# A nanobody against the Cro/Cl family transcriptional regulator from Aeromonas

Target, Cro/Cl family transcriptional regulator (Aeromonas): MKKNDAIQFFGGSNALARALGAAKSTVSEWPEVIPEKFAARIHFVSGEKLDFCLEDYRPEQHETQQAA

Starting nanobody, the first template: QVQLVESGGGSVQPGGSLRLSCVVSGYISGVKDTGWFRQVPGKGLEWVSGIYTGDGDTYYADSVKGRFTISQDNAKNTVYLQMNSLKPEDTAMYYCAAAVLQRRSRGLRLYWGKGTQVTVSS

The predicted pose of the binder on its target:
Amino acid sequence: MKKNDAIQFFGGSNALARALGAAKSTVSEWPEVIPEKFAARIHFVSGEKLDFCLEDYRPEQHETQQAA
Amino acid sequence: QVQLVESGGGSVQPGGSLRLSCVVSGYISGVKDTGWFRQVPGKGLEWVSGIYTGDGDTYYADSVKGRFTISQDNAKNTVYLQMNSLKPEDTAMYYCAAAVLQRRSRGLRLYWGKGTQVTVSS
């Protein structure tokens, strides 16, 4: 889940932070991909209008190993 | 599959209190967030409150902060919503919902209860 998509859905960084019960500064410090816990919360709060995918949190470097 | 059963709705006067319960059963190991939504007839669903089952972290919509308290009893797989200082605008059908991890898609999907009516009127 990308930060900009969540910001657009809620109508701004302040509105997003309020929906999560989080400080505005916490939201501003997020990378482009929202941390897993908050991405799950946003999916819930949005009523499933914003999708959650566990693959967004899969370390790419695990896929370079020979074992699955 | 997850099943959710709400109870505890009813009629109260303004300023009154109600406690809603939601019993969660089935594939409960996949449940992440559980909480409450509400709907006034003719309007869309409004998110009310949520709790993360992993660490018990709670969060609320601005309209209910300080009046409603969400909690869980993991031994009973039950989530509670304590509603205090109720106002006429809190009148709605209250739905319990849970976000459940889907093994095949690796996404989350919401499962819903059938709802319990809360009416706040003089």

Every structure and every effect on binding described here was computed by a structure prediction model; none was measured in a laboratory.

## G35L and G107D

This mutant changed G35 in CDR1 to leucine and G107 in CDR3 to aspartate, and it strongly underperformed the template in silico. In the template, G35 lay lightly against the target's F44, and G107 came just within reach of the target's F52 and C53. The model could not place the mutant reliably, so its new contacts cannot be read. One possible reason is that leucine put bulk where only a hydrogen had faced F44. The starting design remained the template.

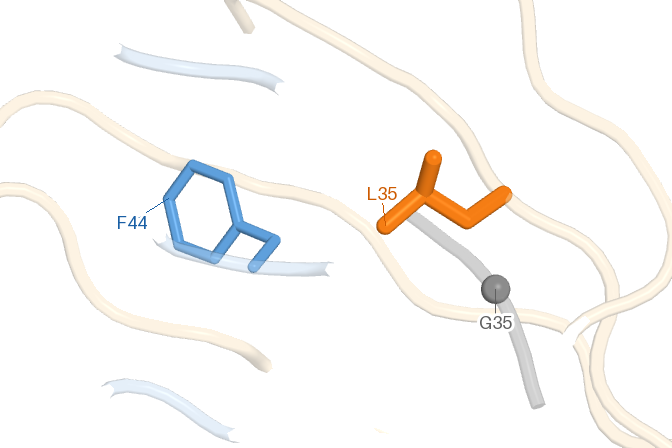
Close-up of G35L, with the old side chain in gray, the new one in orange and the target's F44 in blue. The close-ups each come from a single predicted structure, whose polar contacts are dashed; the discussion ignores those that don't recur across predictions.

## G50L, Y59D, R106W and G107P

Two CDR2 mutations, G50L and Y59D, were combined with two in CDR3, R106W and G107P. Predicted affinity decreased. The template's Y59 packed against the target's R41, F44 and V45, while R106 paired with L54 backbone to backbone and formed a salt bridge with the target's E55. G50 and G107 made only light contacts. No dependable pose came back for the mutant. Tryptophan has no charge to offer E55, which may have contributed, but four simultaneous changes cannot be separated. The template stayed as it was.

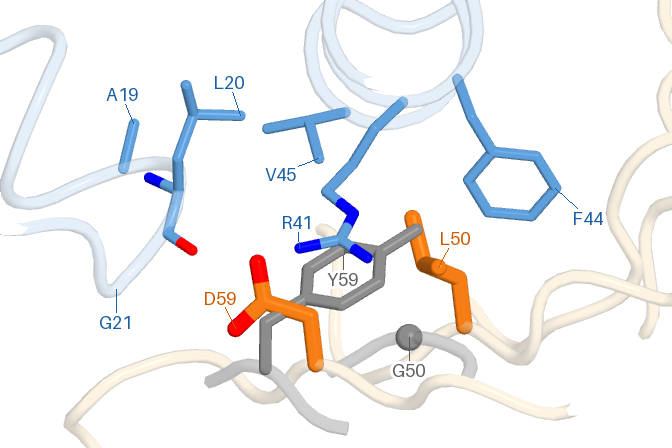
Close-up of Y59D and G50L, with the target's A19, L20, G21, R41, F44 and V45.

## G35M and R106K

Here G35 in CDR1 became methionine and R106 in CDR3 became lysine. The predicted effect was strongly negative, and the template was kept. G35 again started with a slight touch on the target's F44, and R106 with its E55 salt bridge and backbone pairing to L54. The model offered no trustworthy placement of the mutant. Lysine keeps the positive charge but lacks arginine's broad head with its several hydrogen-bonding groups, so charge alone may not be enough at 106. The methionine could equally be responsible.

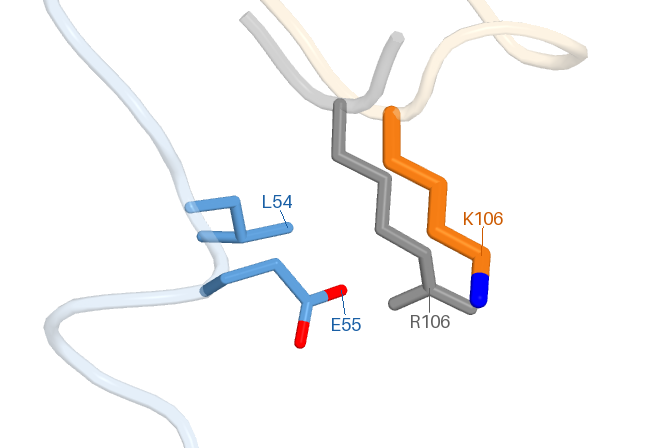
Close-up of R106K, laid onto the earlier design's pose, with the target's L54 and E55.

## D57S and A97S

D57 in CDR2 and A97 in CDR3 were both changed to serine. This mutant performed about the same as the template in silico, so neither mutation was carried forward. D57 had formed salt bridges with the target's K37 and R41; S57 made a hydrogen bond to K37 instead. Residue 97 packed on the target's F44 before and after, and the binder's L101 gained packing on L54. The charge at 57 was perhaps partly dispensable because D55 still held K37.

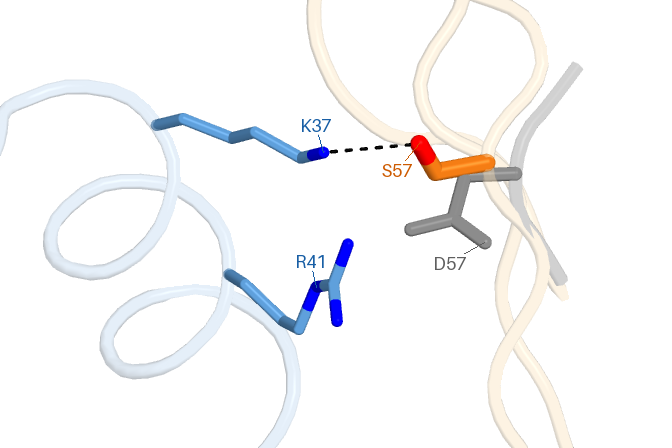
Close-up of D57S, with the target's K37 and R41.

## D33I and G107R

D33 in CDR1 became isoleucine and G107 in CDR3 became arginine. The pair outperformed the template in silico, and both mutations were carried forward. D33 had packed on the target's F44; I33 packed on F44 and A40. R107 formed a salt bridge with the target's D51 and packed on C53, where glycine had barely reached. The binder's Y52 also gained contacts with K37 and R41, while W47, D57 and Y59 each lost one. A plausible reading is that a greasy side chain suits A40 and F44, and a positive one suits D51, though the two effects were not separated.

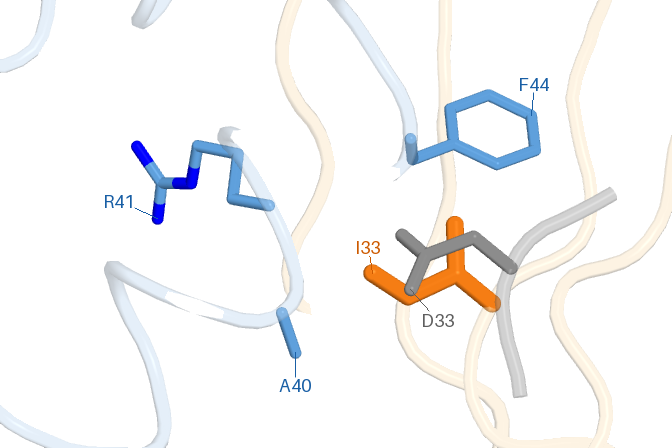
Close-up of D33I, with the target's A40, R41 and F44.

## K32Y, T34I, G50S and A99S

Three loops changed together: K32Y and T34I in CDR1, G50S in CDR2 and A99S in CDR3. The mutant was predicted to stabilize the complex relative to the template, and all four mutations were kept. K32 had made no steady contact, whereas Y32 packed on the target's F52. S50 packed on F44, which G50 had only grazed. Contacts at 34 and 99 stayed slight. Elsewhere, the unchanged R106 gained a salt bridge with the target's E60 and a side-chain hydrogen bond to the backbone of R58. The aromatic ring at 32 may have helped by covering F52, but credit belongs to the group.

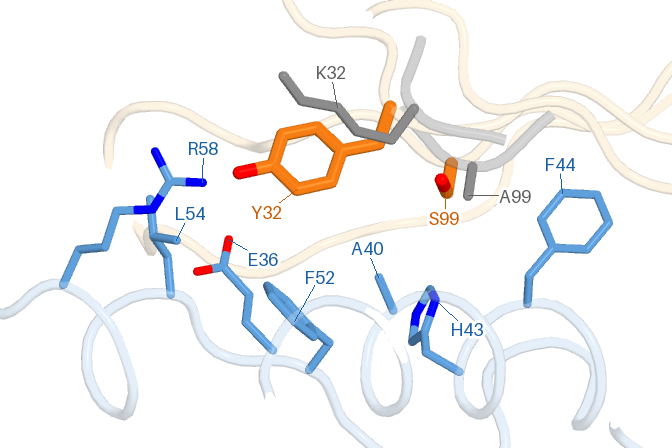
Close-up of K32Y and A99S, with the target's E36, A40, H43, F44, F52, L54 and R58.

## I33N and L110F

I33 in CDR1 became asparagine and L110 in CDR3 became phenylalanine. Predicted affinity decreased, and the template was retained. I33 had packed on the target's A40, R41 and F44. N33 kept F44 and hydrogen-bonded to the backbone of A40, but lost its packing on A40 and R41. F110 reproduced the leucine's contacts with the target's H43, F44, G47 and E48, including the backbone hydrogen bond to E48. The polar side chain at 33 may have been a poor exchange for a greasy one; the contacts at 110 reveal no penalty.

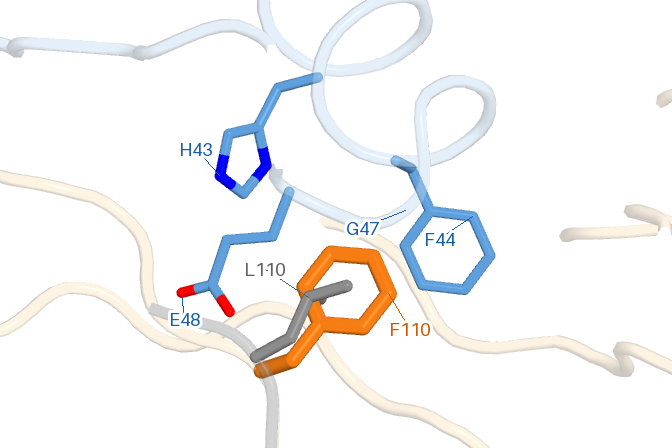
Close-up of L110F, with the target's H43, F44, G47 and E48.

## R106K and L108E

Two CDR3 residues changed: R106 to lysine and L108 to glutamate. The mutant underperformed by a wide margin in silico, leaving the template in place. R106 now held salt bridges with both E55 and E60 of the target, besides its backbone pairing with L54. L108 packed on the target's A40, H43 and F52, with backbone hydrogen bonds to H43 and F52. No reliable pose emerged for the mutant. A charged glutamate probably fits poorly beside A40 and F52, although R106K may have contributed too.

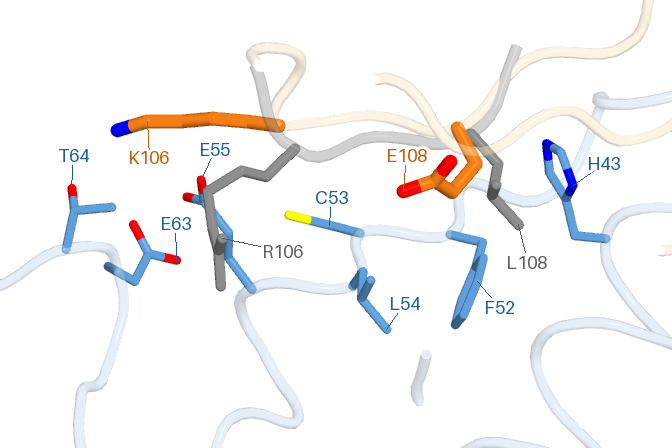
Close-up of R106K and L108E, with the target's H43, F52, C53, L54, E55, E63 and T64.

## R106L and L110M

In CDR3, R106 was changed to leucine and L110 to methionine. The predicted effect was negative, so the template did not change. L106 kept the backbone pairing with the target's L54 and packed on L54 and E55, but the salt bridges with E55 and E60 and the hydrogen bond to the backbone of R58 disappeared. M110 retained all of the leucine's contacts. The likelier cause is the loss of arginine's charge beside two acidic residues.

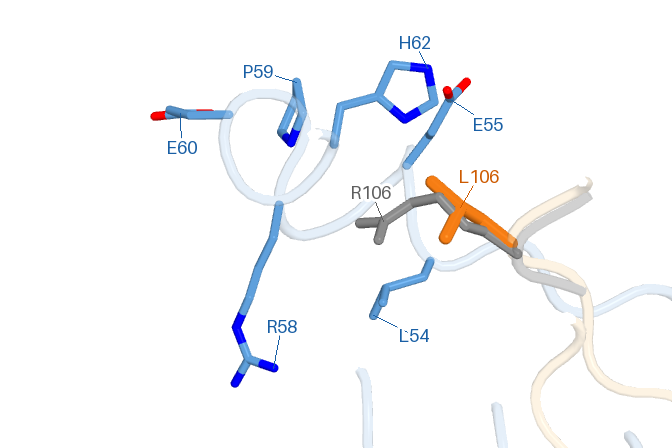
Close-up of R106L, with the target's L54, E55, R58, P59, E60 and H62.

## G35Y and L108I

G35 in CDR1 became tyrosine, and L108 in CDR3 became isoleucine. Predicted affinity decreased sharply, and neither mutation was adopted. Before the change, G35 only brushed the target's F44, while L108 packed on A40, H43 and F52. The mutant's placement was too uncertain to interpret. Isoleucine is as greasy as leucine, so polarity cannot explain this result; the large tyrosine at 35 is a reasonable suspect, but a difference in shape at 108 remains possible.

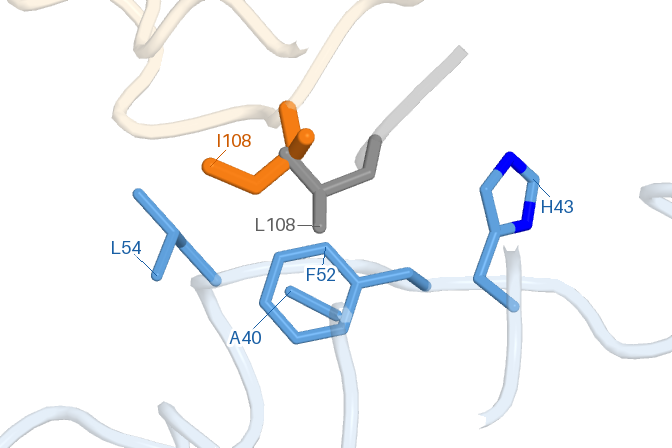
Close-up of L108I, with the target's A40, H43, F52 and L54.

## T53A and G54A

Two neighbors in CDR2, T53 and G54, were both changed to alanine. The double mutant outperformed the template in silico and became the new template. Neither position made steady contact with the target before or after. Nearby, the binder's Y59 gained a hydrogen bond to the target's K37, while Y52 lost its hydrogen bond to the backbone of K37 and its packing on R41. These shifts do not clearly explain the improvement.

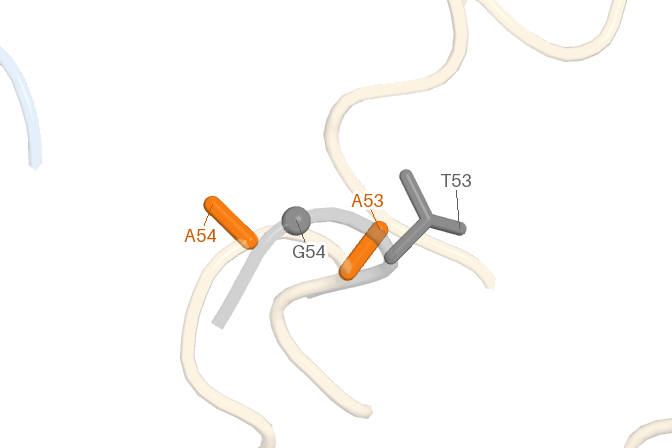
Close-up of T53A and G54A, where no target residue is close enough to be drawn.

## Y32K, I33D, S50G and S99A

This mutant restored the starting residues at four positions: Y32K and I33D in CDR1, S50G in CDR2 and S99A in CDR3. It was predicted to destabilize the complex strongly, and the template kept its newer residues. Y32 had hydrogen-bonded to the target's E36 and packed on A40 and F52; K32 made no steady contact. D33 kept F44 but lost A40 and R41, and G50 only skimmed F44. D57 regained its salt bridge with R41, without rescuing the prediction. Loss of aromatic and greasy surface in CDR1 is a plausible cause, but the four changes were not separated.

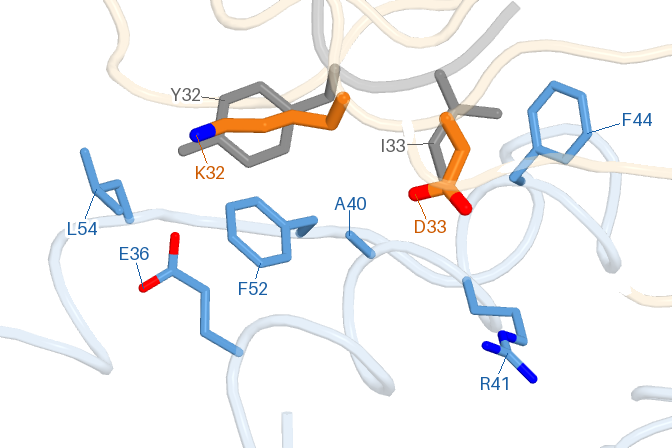
Close-up of I33D and Y32K, with the target's E36, A40, R41, F44, F52 and L54.

## I34P, S50G, S105P and R106S

The mutations were I34P in CDR1, S50G in CDR2, and S105P and R106S in CDR3. Together they had a strongly negative predicted effect, and the template was unchanged. S106 kept the backbone pairing with the target's L54 and hydrogen-bonded to Q61, but it lost both salt bridges. G50 gave up its packing on F44, P105 lost a faint contact with C53, and Y32 lost its contacts with E36 and F52. Serine is short and uncharged, which may explain part of the drop; either proline could explain more.

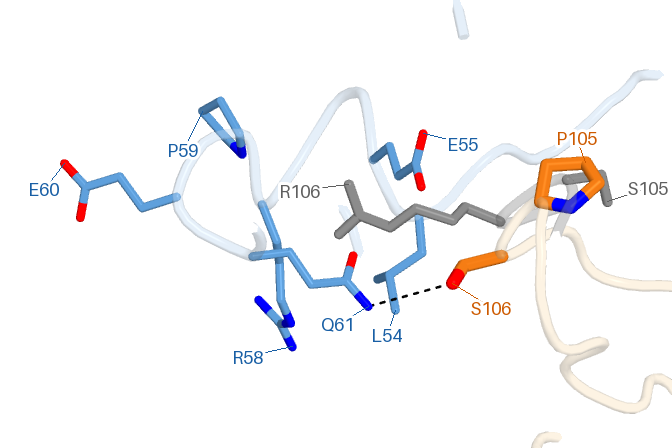
Close-up of R106S and S105P, with the target's L54, E55, R58, P59, E60 and Q61.

## Y59T and A98P

Y59 in CDR2 became threonine and A98 in CDR3 became proline. In silico the mutant fell far below the template, which therefore stood. Y59 had hydrogen-bonded to the target's K37 and packed on R41; T59 kept only R41. P98 lost the slight touch that A98 had on F44. Y52 and S99 gained contacts, yet the prediction did not recover. Threonine is smaller and has no aromatic ring, a possible reason, though the proline confounds it.

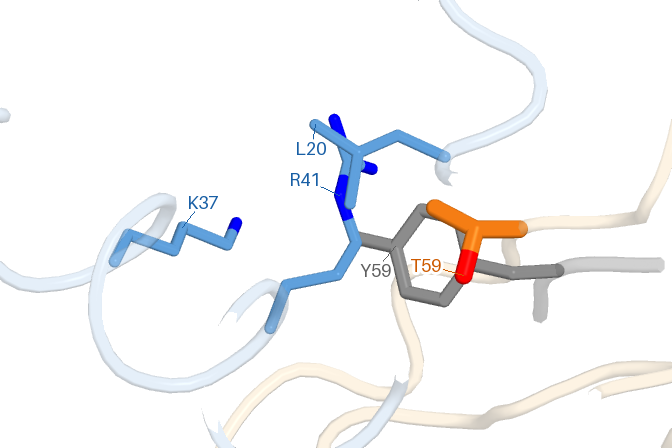
Close-up of Y59T, with the target's L20, K37 and R41.

## Y59T and R106Y

Y59T in CDR2 was paired with R106Y in CDR3. Predicted affinity again decreased greatly, and the template was kept. T59 packed on the target's R41 but lost the hydrogen bond to K37. Y106 preserved the backbone pairing with L54 and packed on L54 and E55, without the salt bridges to E55 and E60. A tyrosine cannot replace arginine's positive charge there, which probably mattered, but Y59T may share the blame.

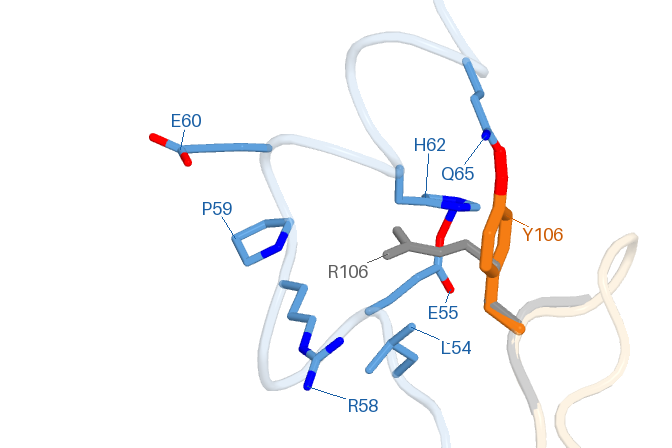
Close-up of R106Y, with the target's L54, E55, R58, P59, E60, H62 and Q65.

## Y32N, I34Y, S99Y and L110D

CDR1 received Y32N and I34Y, while CDR3 received S99Y and L110D. The mutant was predicted to destabilize the complex severely, so none of the four was kept. In the template, Y32 touched the target's E36, A40 and F52, L110 packed on H43, F44, G47 and E48, and residues 34 and 99 made light contacts. The model found no pose worth interpreting. An aspartate at 110 would bring negative charge near the target's E48, one likely problem among several.

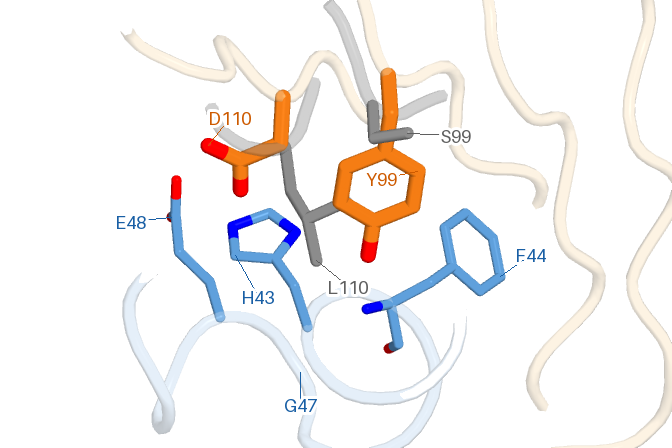
Close-up of L110D and S99Y, laid onto the earlier design's pose, with the target's H43, F44, G47 and E48.

## R106V and L108R

In CDR3, R106 became valine and L108 became arginine. The mutant strongly underperformed in silico, and the template remained. The changes removed the arginine that bridged the target's E55 and E60 and put a new one where leucine had packed on A40, H43 and F52. No believable placement resulted. A plausible reading is that charge was lost beside the acids and added beside greasy residues, but the two mutations cannot be told apart.

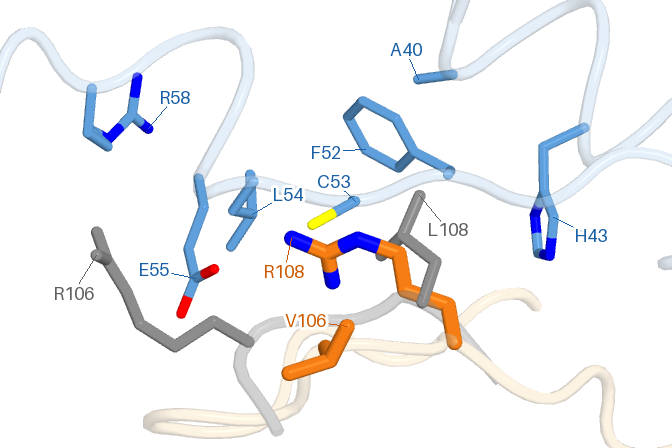
Close-up of R106V and L108R, with the target's A40, H43, F52, C53, L54, E55 and R58.

## Y52L and S99T

Y52 in CDR2 became leucine and S99 in CDR3 became threonine. Predicted affinity decreased, and the template was not replaced. T99 gained a hydrogen bond to the target's H43 and packing on H43 and F44. L52, however, packed on R41 rather than K37. Three hydrogen bonds vanished elsewhere: Y32 to E36, Y59 to K37, and the backbone of L108 to H43. The local gain at 99 may not have offset those losses.

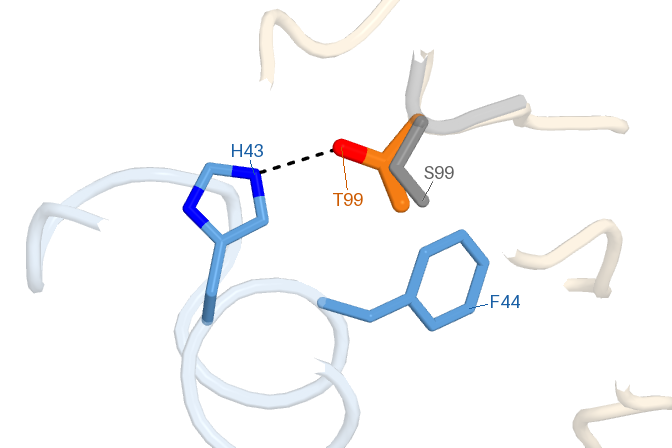
Close-up of S99T, with the target's H43 and F44.

## The final design

The best design overall is the template formed by T53A and G54A, which also carries D33I, G107R, K32Y, T34I, G50S and A99S. It is predicted to be far better than the starting nanobody, with a confidently modelled interface.

Final nanobody: QVQLVESGGGSVQPGGSLRLSCVVSGYISGVYIIGWFRQVPGKGLEWVSSIYAADGDTYYADSVKGRFTISQDNAKNTVYLQMNSLKPEDTAMYYCAASVLQRRSRRLRLYWGKGTQVTVSS

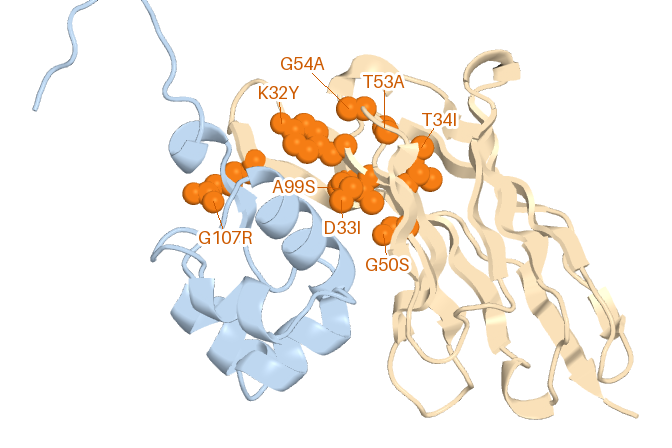
The whole final complex, with the target in pale blue, the binder in pale orange, and the side chains that differ from the start as orange spheres.

## What this target wants from a binder

The predictions favor a CDR3 that lies along the target's L54 and F52 and offers the right side chain at each step. Position 106 favors arginine, facing the acidic E55 and E60: lysine, tryptophan, leucine, serine, tyrosine and valine all appeared in weaker mutants, though always with other changes. Backbone pairing with L54 survived in several of them, so it was not sufficient alone. Position 107 favors arginine near D51; aspartate and proline fared worse in combination.

The greasy patch around A40, F44 and F52 favors leucine at 108. Glutamate, arginine and even isoleucine accompanied large drops. Leucine is also the safest choice at 110, but phenylalanine and methionine kept its contacts, so their penalty remains uncertain.

In CDR1, the predictions favor tyrosine at 32, isoleucine at 33 and glycine at 35, where every larger residue tried coincided with a large drop. In CDR2, they favor serine at 50 and tyrosine at 59, which reaches K37 and R41. Aspartate at 57 looks replaceable by serine. Alanines at 53 and 54 helped as a pair, for reasons the contacts do not show.

The main things to avoid are losing the positive charge at 106, placing charge at 108, and adding bulk at 35. Because nearly all of this evidence comes from combined mutations, testing these positions one at a time would be the most informative next step.